# Tuning an antibody against a CENP-V/GFA domain-containing protein

The surface this antibody covered on its target, a CENP-V/GFA domain-containing protein, was made of β-strands and their neighbouring loops. Arginines and acidic residues lay close together there, mixed with exposed nonpolar side chains.

Target sequence: MVTRIARCRCGQLSATCTGDPVRVSVCHCRGCRRLTGGAFSAQARFPAEAVTLAGAFQTWERVGDSGRRAWFRWCPNCGATVMFVNEGYEDMPAIPIGAFADDDAPTPTLSIFEASKLPWVAVAGEGIEHFA

Starting antibody Fv: VH: QVQLVQSGAEVKKPGSSVKVSCKASGGTFSDYTISWVRQAPGQGLEYLGWIIVDSGTTKYNEKFKGRVTITADKSTSTAYMELSSLRSEDTAVYYCARDNRGKYTSTPFAYWGQGTMVTVSS VL: DVVMTQSPLSLPVTLGQPASISCRSSQSLLHSDIPALLYWFQQRPGQSPRRLIYKVSKRDSGVPDRFSGSGSGTDFTLKISRVEAEDVGVYYCMQDSFSPWTFGQGTKLEIK

The two are predicted to dock like this:
């Protein structure tokens, strides 16, 4: 089985992920762009039993417009988010794929909200489903 | 055993307000979200709003924003829905519902109260 | 608002025969990075609604296995493999992927 380790910027908070992700997505919506401060968000979701956190973290709770909550685990030393969990889907936590530093980051299979995609961004790769 | 017991039927005049209670038992009340739905006679289901009991955070269906107030009293394990400026078209059965909180999945509308008939007539 | 449209609105069925109820959303429920949050409820005459199916296809505890849910995107289906007398009532789909939460208009299942 493949094992990947996602880490915060300073390295003290980590998520060890075993096996293949169940979903890898890129989201271009404006909310995700604000959340990350980047051109898009990119995350891999794993079975909850396949993810082990180590290190100190704080949790930020966001209540979405649908009433569903999300919980973000972030490093109190450097501020980087290593994992988040969505209400209703606590069985598939999400890992920001940029936190997999050693070029073993999972590749996306979905690119969503492309109607809001920045015009200079292209999501390339075989087998990626694109949605407006 | 999870139970949601609602207050009894009410008859109201147009322009007045109604406050329906929903007493929850089973589990820790502050862990849950309480949602409110109504059903006019012979009609379908219509969402009103919800409250996250622990934080007191609420969200209302925009159709009812300004007329609906949802609150919770942790000391009595009771949620309330108040609908003001009643009209005849507000005649309906009003339901509360509770989520199920799980380690691997949390799901809404898992448990329902028995319903409270509110009749608005002049 | 996301409009949930059920078909048929009235469904007379012979005892022991299969039944199928369609629910279509006005926009894809796959447009988030999480799977669709789609539910089915049963309301027997004179009773409160009861949840049957959550997350498109997962049966609640105590729901008979003759009930199954399927679908994706905009098209979702509730199937009853063999209709029994106690299945009489109104069936509703609901989505909570988008605010506000919206219900289908209901399908009344009757024994012919």
């Amino acid at each position: 089985m493949v094992t990947r380790i996602a880490r915060c910027r300073c390295g003290q908070l980590s998520a060890t992920c075993t096996g293949d992700p169940v979903r890898v997505s890129v989201c271009h919506c404006r909310g995700c762009r604000r959340l990350t401060g980047g051109a898009f968000s990119a995350q891999a979701r794993f079975p909850a039993e396949a993810v082990t956190l180590a290190g100190a973290f704080q949790t930020w709770e966001r209540v979405g417009d649908s009433g569903r909550r999300a919980w973000f685990r972030w490093c109190p030393n450097c501020g980087a988010t290593v994992m988040f969990v969505n209400e209703g889907y606590e069985d598939m936590p999400a890992i920001p794929i940029g936190a997999f530093a050693d070029d073993d980051a999972p590749t996306p299979t979905l690119s969503i909200f492309e109607a809001s995609k920045l015009p200079w961004v292209a999501v390339a790769g075989e087998g990626i489903e694109h949605f407006a | 055993q999870v139970q949601l017991v609602q207050s009894g039927a009410e008859v109201k005049k147009p322009g007045s307000s109604v406050k329906v209670s929903c007493k929850a038992s089973g589990g820790t009340f502050s862990d849950y979200t309480i949602s409110w739905v109504r059903q006019a006679p012979g009609q379908g289901l219509e969402y009103l709003g919800w409250i996250i009991v622990d934080s007191g955070t609420t969200k209302y269906n925009e159709k009812f924003k300004g007329r609906v107030t949802i609150t919770a009293d942790k000391s009595t394990s009771t949620a309330y829905m108040e609908l003001s400026s009643l009209r005849s078209e507000d005649t309906a059965v009003y339901y509360c519902a509770r989520d199920n909180r799980g380690k691997y999945t949390s799901t809404p509308f898992a448990y329902w109260g028995q319903g409270t008939m509110v009749t608005v007539s002049s | 608002d996301v409009v949930m449209t059920q078909s048929p609105l009235s469904l007379p069925v012979t005892l022991g025969q299969p039944a199928s109820i369609s629910c279509r959303s006005s926009q894809s429920l796959l447009h988030s990075d999480i799977p669709a949050l789609l539910y089915w409820f049963q309301q027997r005459p004179g009773q409160s609604p009861r949840r049957l199916i959550y997350k498109v296809s997962k049966r609640d505890s105590g729901v008979p296995d003759r009930f199954s849910g399927s679908g994706s995107g905009t098209d979702f289906t509730l199937k009853i493999s063999r209709v029994e007398a106690e299945d009489v009532g109104v069936y509703y789909c609901m989505q909570d992927s988008f605010s506000p939460w919206t219900f289908g208009q209901g399908t009344k299942l009757e024994i012919k």

All structures and effects on binding described here came from computational prediction, not laboratory measurement. Antibody residues carry H: for the heavy chain or L: for the light chain, while target residues have no prefix. Numbering is sequential along each chain. A script chose the substitutions and applied them to the best design so far, called the template.

## Trial 1: L:S32F

L:Ser32, in CDR-L1, only grazed Ile112. Introduced into the antibody, L:S32F lowered the predicted affinity. The variant could not be placed reliably on the target, so the cause was unclear. With its neighbours unchanged, the loop may have been unable to accommodate a phenyl ring.

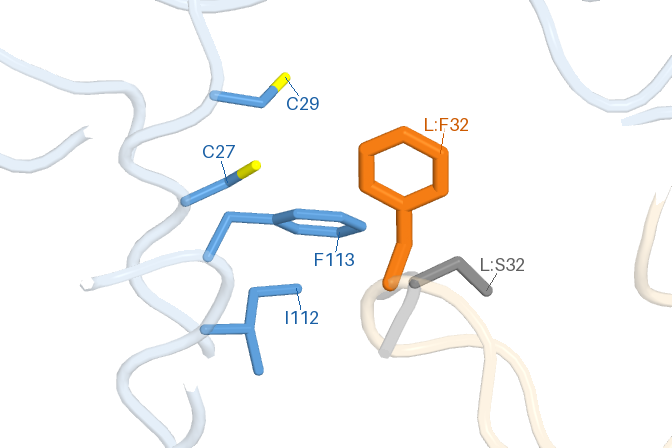
L:S32F near target residues Ile112 and Phe113, with the old side chain in gray, the new one in orange and the target's residues in blue. Only one of the repeated predictions is pictured each time, with dashes for its possible hydrogen bonds; the text goes by what most predictions agree on, which may be fewer bonds.

## Trial 2: H:T33Y/H:R101E/H:Y104N/H:S106N

H:Thr33, in CDR-H1, hydrogen-bonded to Arg69. In CDR-H3, H:Arg101 sat near that same arginine, H:Tyr104 paired backbones with Glu90 and Asp91, and H:Ser106 contacted Arg68, Glu87 and Glu90.

The predicted consequence was weakened binding, with no dependable pose. Glutamate might have suited Arg69, but any benefit could have been outweighed by disturbed hydrogen bonds.

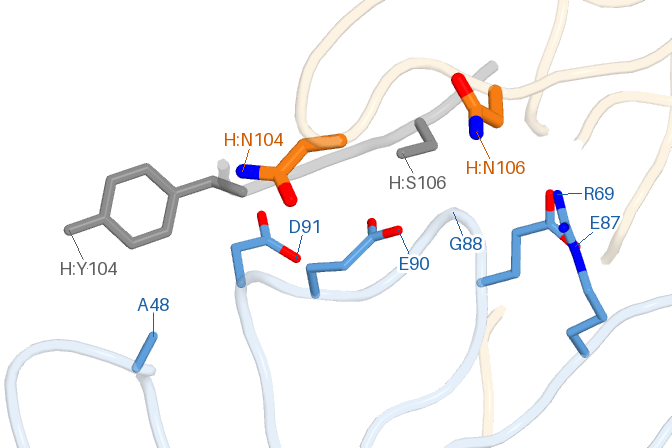
H:S106N and H:Y104N with Arg69, Glu87, Glu90 and Asp91.

## Trial 3: H:D99E/H:T105S/L:I34V/L:D96G

H:Asp99 formed a salt bridge with Arg69, as did CDR-L3's L:Asp96 with Arg68. H:Thr105 rested on Gly88, and L:Ile34 against Asn86 and Tyr89.

The mutant's modelled binding was diminished, and its position was uncertain. Glycine cannot make a salt bridge, so L:D96G was a plausible culprit, though it was not tested alone.

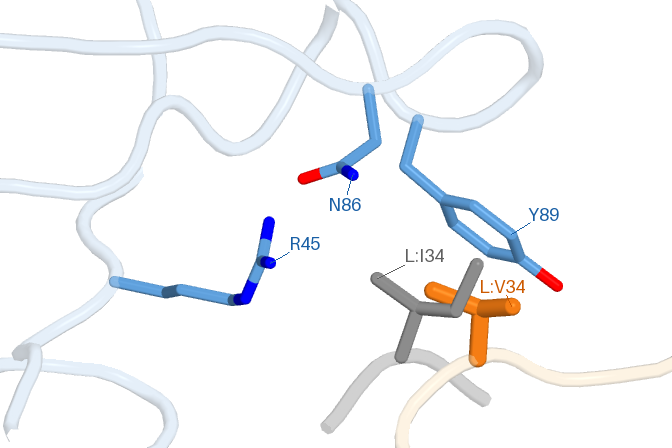
L:I34V with Arg45, Asn86 and Tyr89.

## Trial 4: H:S106H/L:S32W

Both serines became aromatic residues. H:Ser106 had nestled against Glu87 and hydrogen-bonded to Glu90, while L:Ser32 had brushed Ile112.

The pair was computed to be unfavorable for binding. No trustworthy complex emerged, so crowding by the rings remained only a possible explanation.

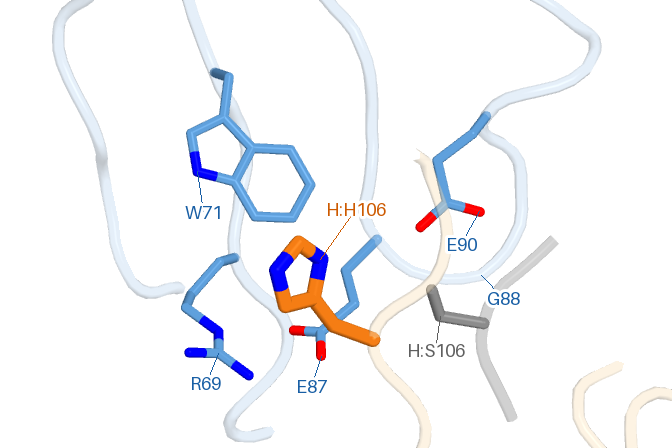
H:S106H with Trp71, Glu87 and Glu90.

## Trial 5: H:S106D/L:I34F/L:P35Y/L:L37Y

L:Ile34, L:Pro35 and L:Leu37 clustered around Tyr89, with the proline also touching Met92. H:Ser106 lay beside Glu87 and Glu90.

The predicted outcome was a loss of affinity, and the new contacts could not be assigned. Aspartate may have been repelled by the glutamates, or the added rings may have crowded Tyr89.

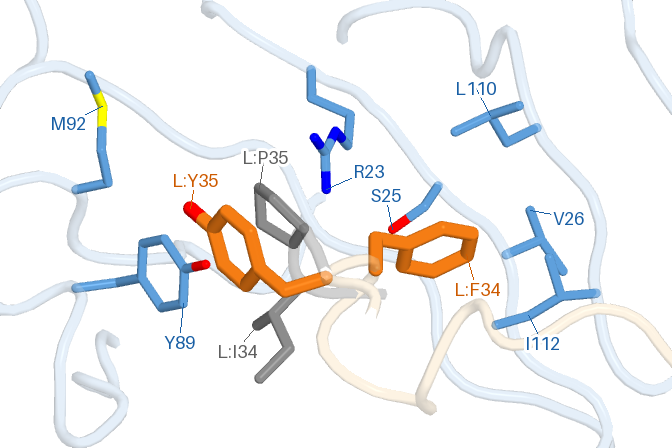
L:I34F and L:P35Y with Arg23, Tyr89, Met92 and Leu110.

## Trial 6: H:I52Y/H:Y104H/L:I34L/L:P35W

H:Ile52, in CDR-H2, leaned on Val63 and Arg69, and H:Tyr104 on Asp91. L:Ile34 and L:Pro35 both touched Tyr89.

Together, these substitutions compromised the expected affinity and left the pose unresolved. Replacing proline could have loosened CDR-L1, but the effects could not be separated.

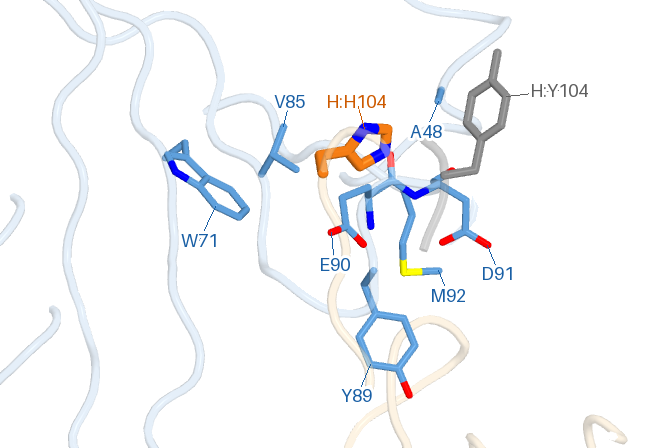
H:Y104H, laid onto the template's pose, with Trp71, Val85, Glu90 and Asp91.

## Trial 7: H:S106G

H:Ser106 hydrogen-bonded to Arg68 and Glu90 through its backbone, and to Glu90 through its hydroxyl. It also touched Glu87.

The computed consequence of removing its side chain was weaker binding. No reliable structure showed why, although glycine would offer less packing surface and make CDR-H3 more flexible.

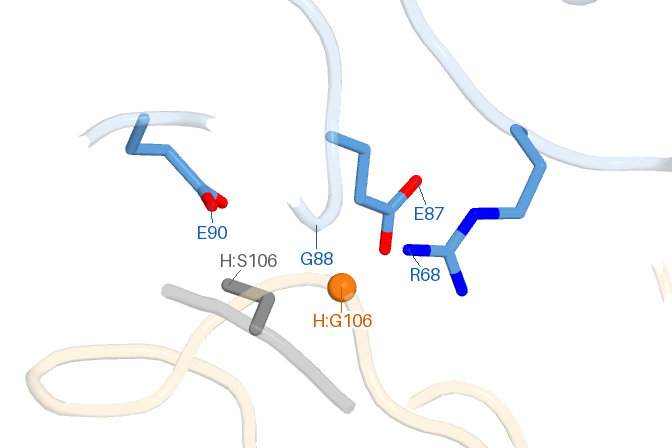
H:S106G, laid onto the template's pose, with Arg68, Glu87, Gly88 and Glu90.

## Trial 8: H:R101W/H:G102R

H:Arg101 held its positive charge close to Arg69, while H:Gly102 made only glancing contact with Glu90.

For this mutant, predicted target binding was reduced, with no settled placement. Moving the charge toward Glu90 was electrostatically reasonable, but the loop may have needed glycine's backbone freedom or lacked room for tryptophan.

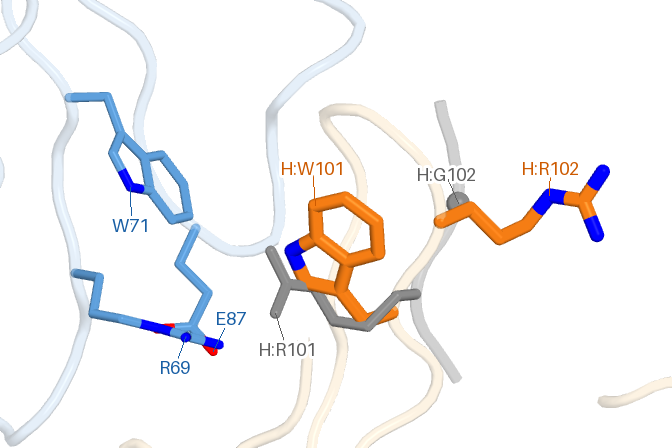
H:R101W and H:G102R with Arg69, Trp71 and Glu87.

## Trial 9: H:Y104T/L:D33G

H:Tyr104 ran alongside the backbone of Glu90 and Asp91. L:Asp33 hydrogen-bonded to Gln43 and formed a salt bridge with Arg45.

The combination was unfavorable for modelled binding and gave no clear interface. Glycine may have given up the aspartate's polar contacts without supplying a replacement.

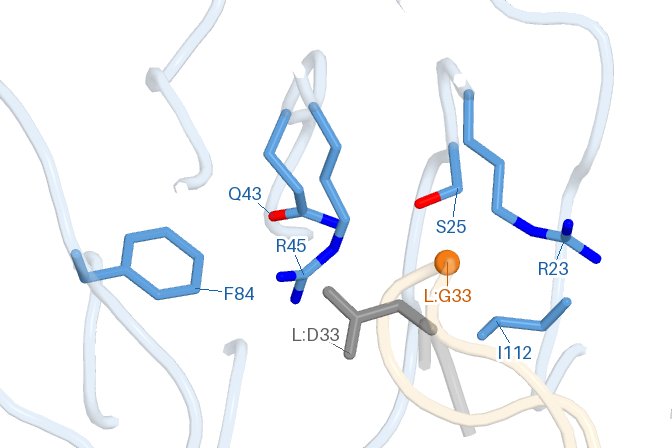
L:D33G with Arg23, Ser25, Gln43 and Arg45.

## Trial 10: H:R101N/L:L37I

H:Arg101 neighboured the like-charged Arg69, and L:Leu37 lay against Arg68 and Tyr89.

The prediction was a loss of affinity, so the starting design remained the template. The pose was too uncertain to explain this, though isoleucine, which branches nearer the backbone, may have fitted Tyr89 less well.

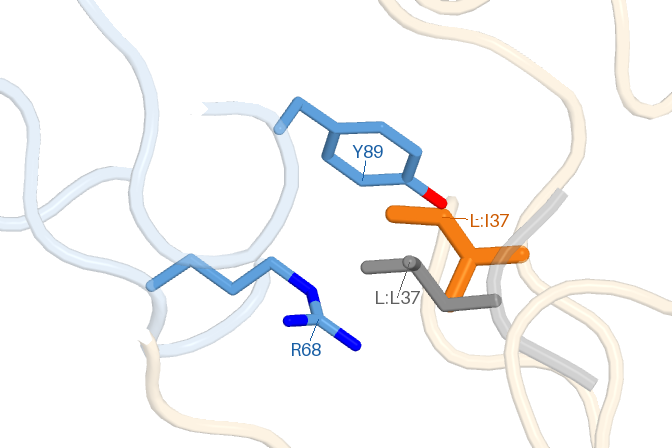
L:L37I with Arg68 and Tyr89.

## Trial 11: H:D31N/H:T33R

In CDR-H1, H:Asp31 had no consistent target contact, and H:Thr33 hydrogen-bonded to Arg69.

Introducing the pair improved the predicted affinity, and this variant became the template. H:Arg33 formed a salt bridge with Glu87 and hydrogen-bonded to the backbone of Gly67. The backbones of H:Asn31 and L:Asp96 bonded to Arg69 and Arg68, respectively.

These gains apparently outweighed a new positive charge near Arg69, along with the loss of the H:Lys59 salt bridge to Asp65, L:Ser99 packing on Asp65 and the H:Ser106 side-chain bond to Glu90.

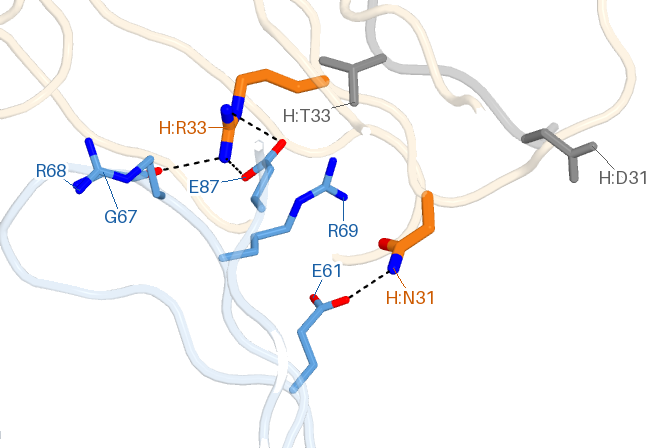
H:T33R and H:D31N with Glu61, Gly67, Arg69 and Glu87.

## Trial 12: H:Y104T/L:S32F/L:D33R/L:I34L

In the new template, H:Tyr104 paired backbones with Asp91, and L:Ser32 skimmed Arg23, Arg68 and Ile112. L:Asp33 made polar contacts with Arg23, Ser25 and Arg45, while L:Ile34 rested on Arg45 and Tyr89.

The predicted consequence was greatly strengthened binding, and all four substitutions were carried forward. The pose shifted. L:Phe32 settled against Ile112, Phe113 and Phe131, with its backbone bonded to Arg23. L:Arg33 lay along Leu110 and formed a salt bridge with Glu129, L:Leu34 touched Arg23 and Tyr89, and H:Thr104 met Trp71. Elsewhere, H:Arg101 gained a salt bridge with Glu61, while some packing was lost, including L:His31 on Phe113.

H:Y104T, L:S32F and L:I34L had each appeared in variants with weaker predicted binding. Their value probably depended on their neighbours and the shifted pose, and no single substitution could be credited.

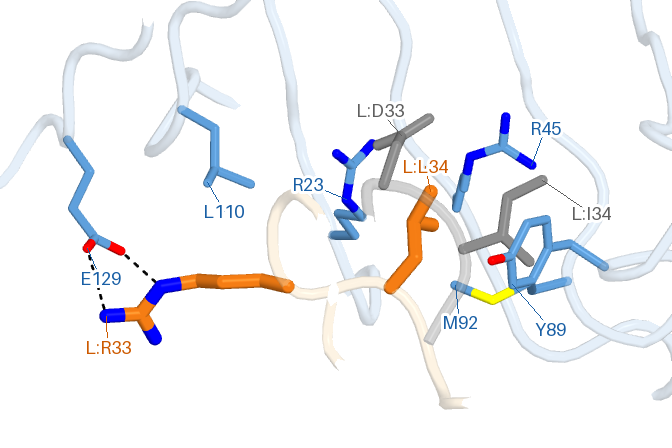
L:D33R and L:I34L, with the old antibody laid onto the new pose, beside Arg23, Arg45, Tyr89, Leu110 and Glu129.

## Trial 13: H:R33S

H:Arg33 engaged Glu87 and the backbone of Gly67, while sitting near the positive charge of Arg69.

The mutant's computed binding was diminished, so arginine stayed. Serine scarcely reached Arg69, and the contacts of H:Asn31 with Arg69 and H:Trp50 with Ser66 also disappeared. Arginine's reach and charge seemed to be worth more than any repulsion they caused.

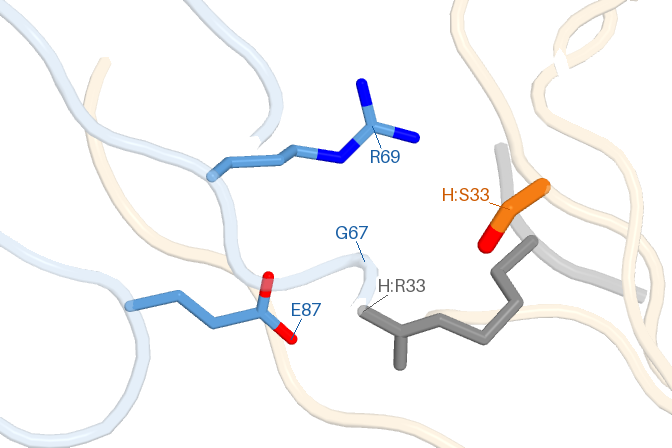
H:R33S with Gly67, Arg69 and Glu87.

## Trial 14: H:T104M

H:Thr104 sat against Trp71, on a target strand.

H:T104M was favorable for predicted binding and joined the template. Methionine kept the Trp71 contact and extended to Arg73 and Val85. Its long, flexible, nonpolar side chain probably covered this patch more fully, enough to offset H:Lys103 coming near the like-charged Arg73.

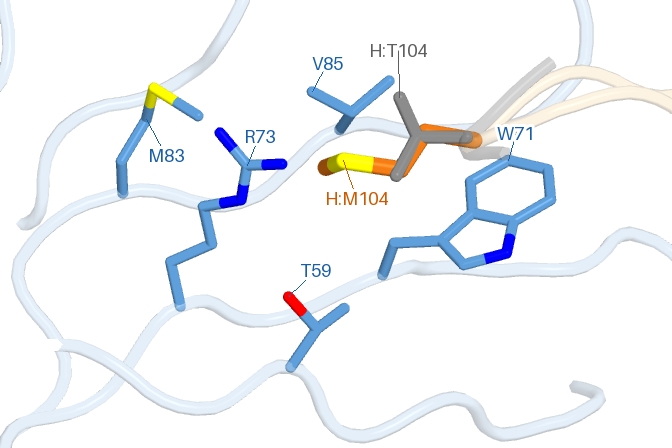
H:T104M with Trp71, Arg73, Met83 and Val85.

## Trial 15: H:T105H/L:L34W

H:Thr105 rested on Glu90, and L:Leu34 on Arg23 and Tyr89.

The predicted outcome was essentially no change in affinity, and the template was kept. Tryptophan retained leucine's contacts and added Arg45 and Met92, while H:Asn31 gained a hydrogen bond to Glu61. Histidine only brushed Trp71 and Glu90. Gains and losses may have cancelled, or neither substitution mattered much.

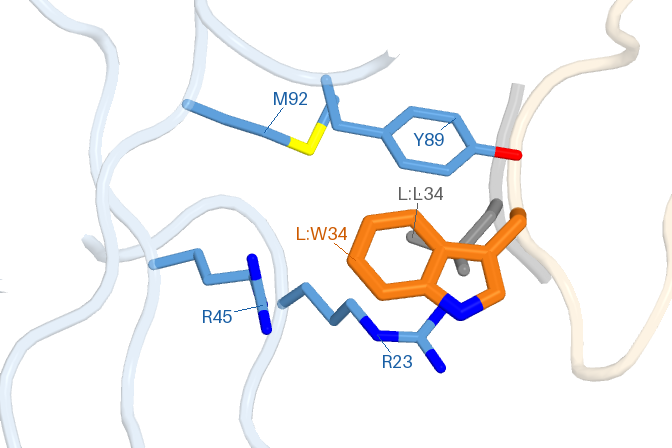
L:L34W with Arg23, Arg45, Tyr89 and Met92.

## What this target wants from a binder

The best design came from trial 14 and carried H:D31N/H:T33R/H:Y104M/L:S32F/L:D33R/L:I34L. Its predicted binding was far better than the starting antibody's, and its interface was modelled with confidence.

Final design: VH: QVQLVQSGAEVKKPGSSVKVSCKASGGTFSNYRISWVRQAPGQGLEYLGWIIVDSGTTKYNEKFKGRVTITADKSTSTAYMELSSLRSEDTAVYYCARDNRGKMTSTPFAYWGQGTMVTVSS VL: DVVMTQSPLSLPVTLGQPASISCRSSQSLLHFRLPALLYWFQQRPGQSPRRLIYKVSKRDSGVPDRFSGSGSGTDFTLKISRVEAEDVGVYYCMQDSFSPWTFGQGTKLEIK

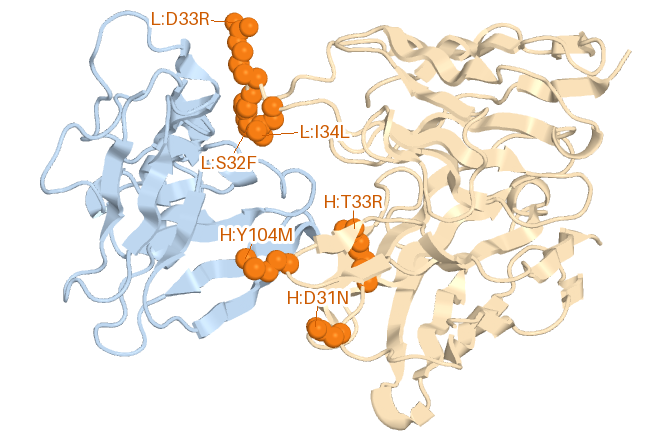
The whole final complex, with the target in pale blue, the antibody in pale orange and side chains that differ from the start as orange spheres.

The predictions favored long, positive side chains reaching the target's glutamates: H:Arg33 to Glu87, H:Arg101 to Glu61, L:Arg33 to Glu129 and L:Lys55 to Glu90. The acidic L:Asp96 complemented Arg68. Of these, only H:Arg33 was tested on its own.

They also favored nonpolar cover: a flexible methionine at H:104 over Trp71 and Val85, and L:Leu34, L:Pro35 and L:Leu37 around Tyr89. An aromatic ring at L:32 suited Ile112, Phe113 and Phe131, but only alongside other substitutions.

The predictions argued against shrinking H:Arg33 to serine or H:Ser106 to glycine. More tentatively, since these changes came in groups, they discouraged enlarging H:Ser106 or replacing L:Pro35, L:Leu37 or L:Asp96.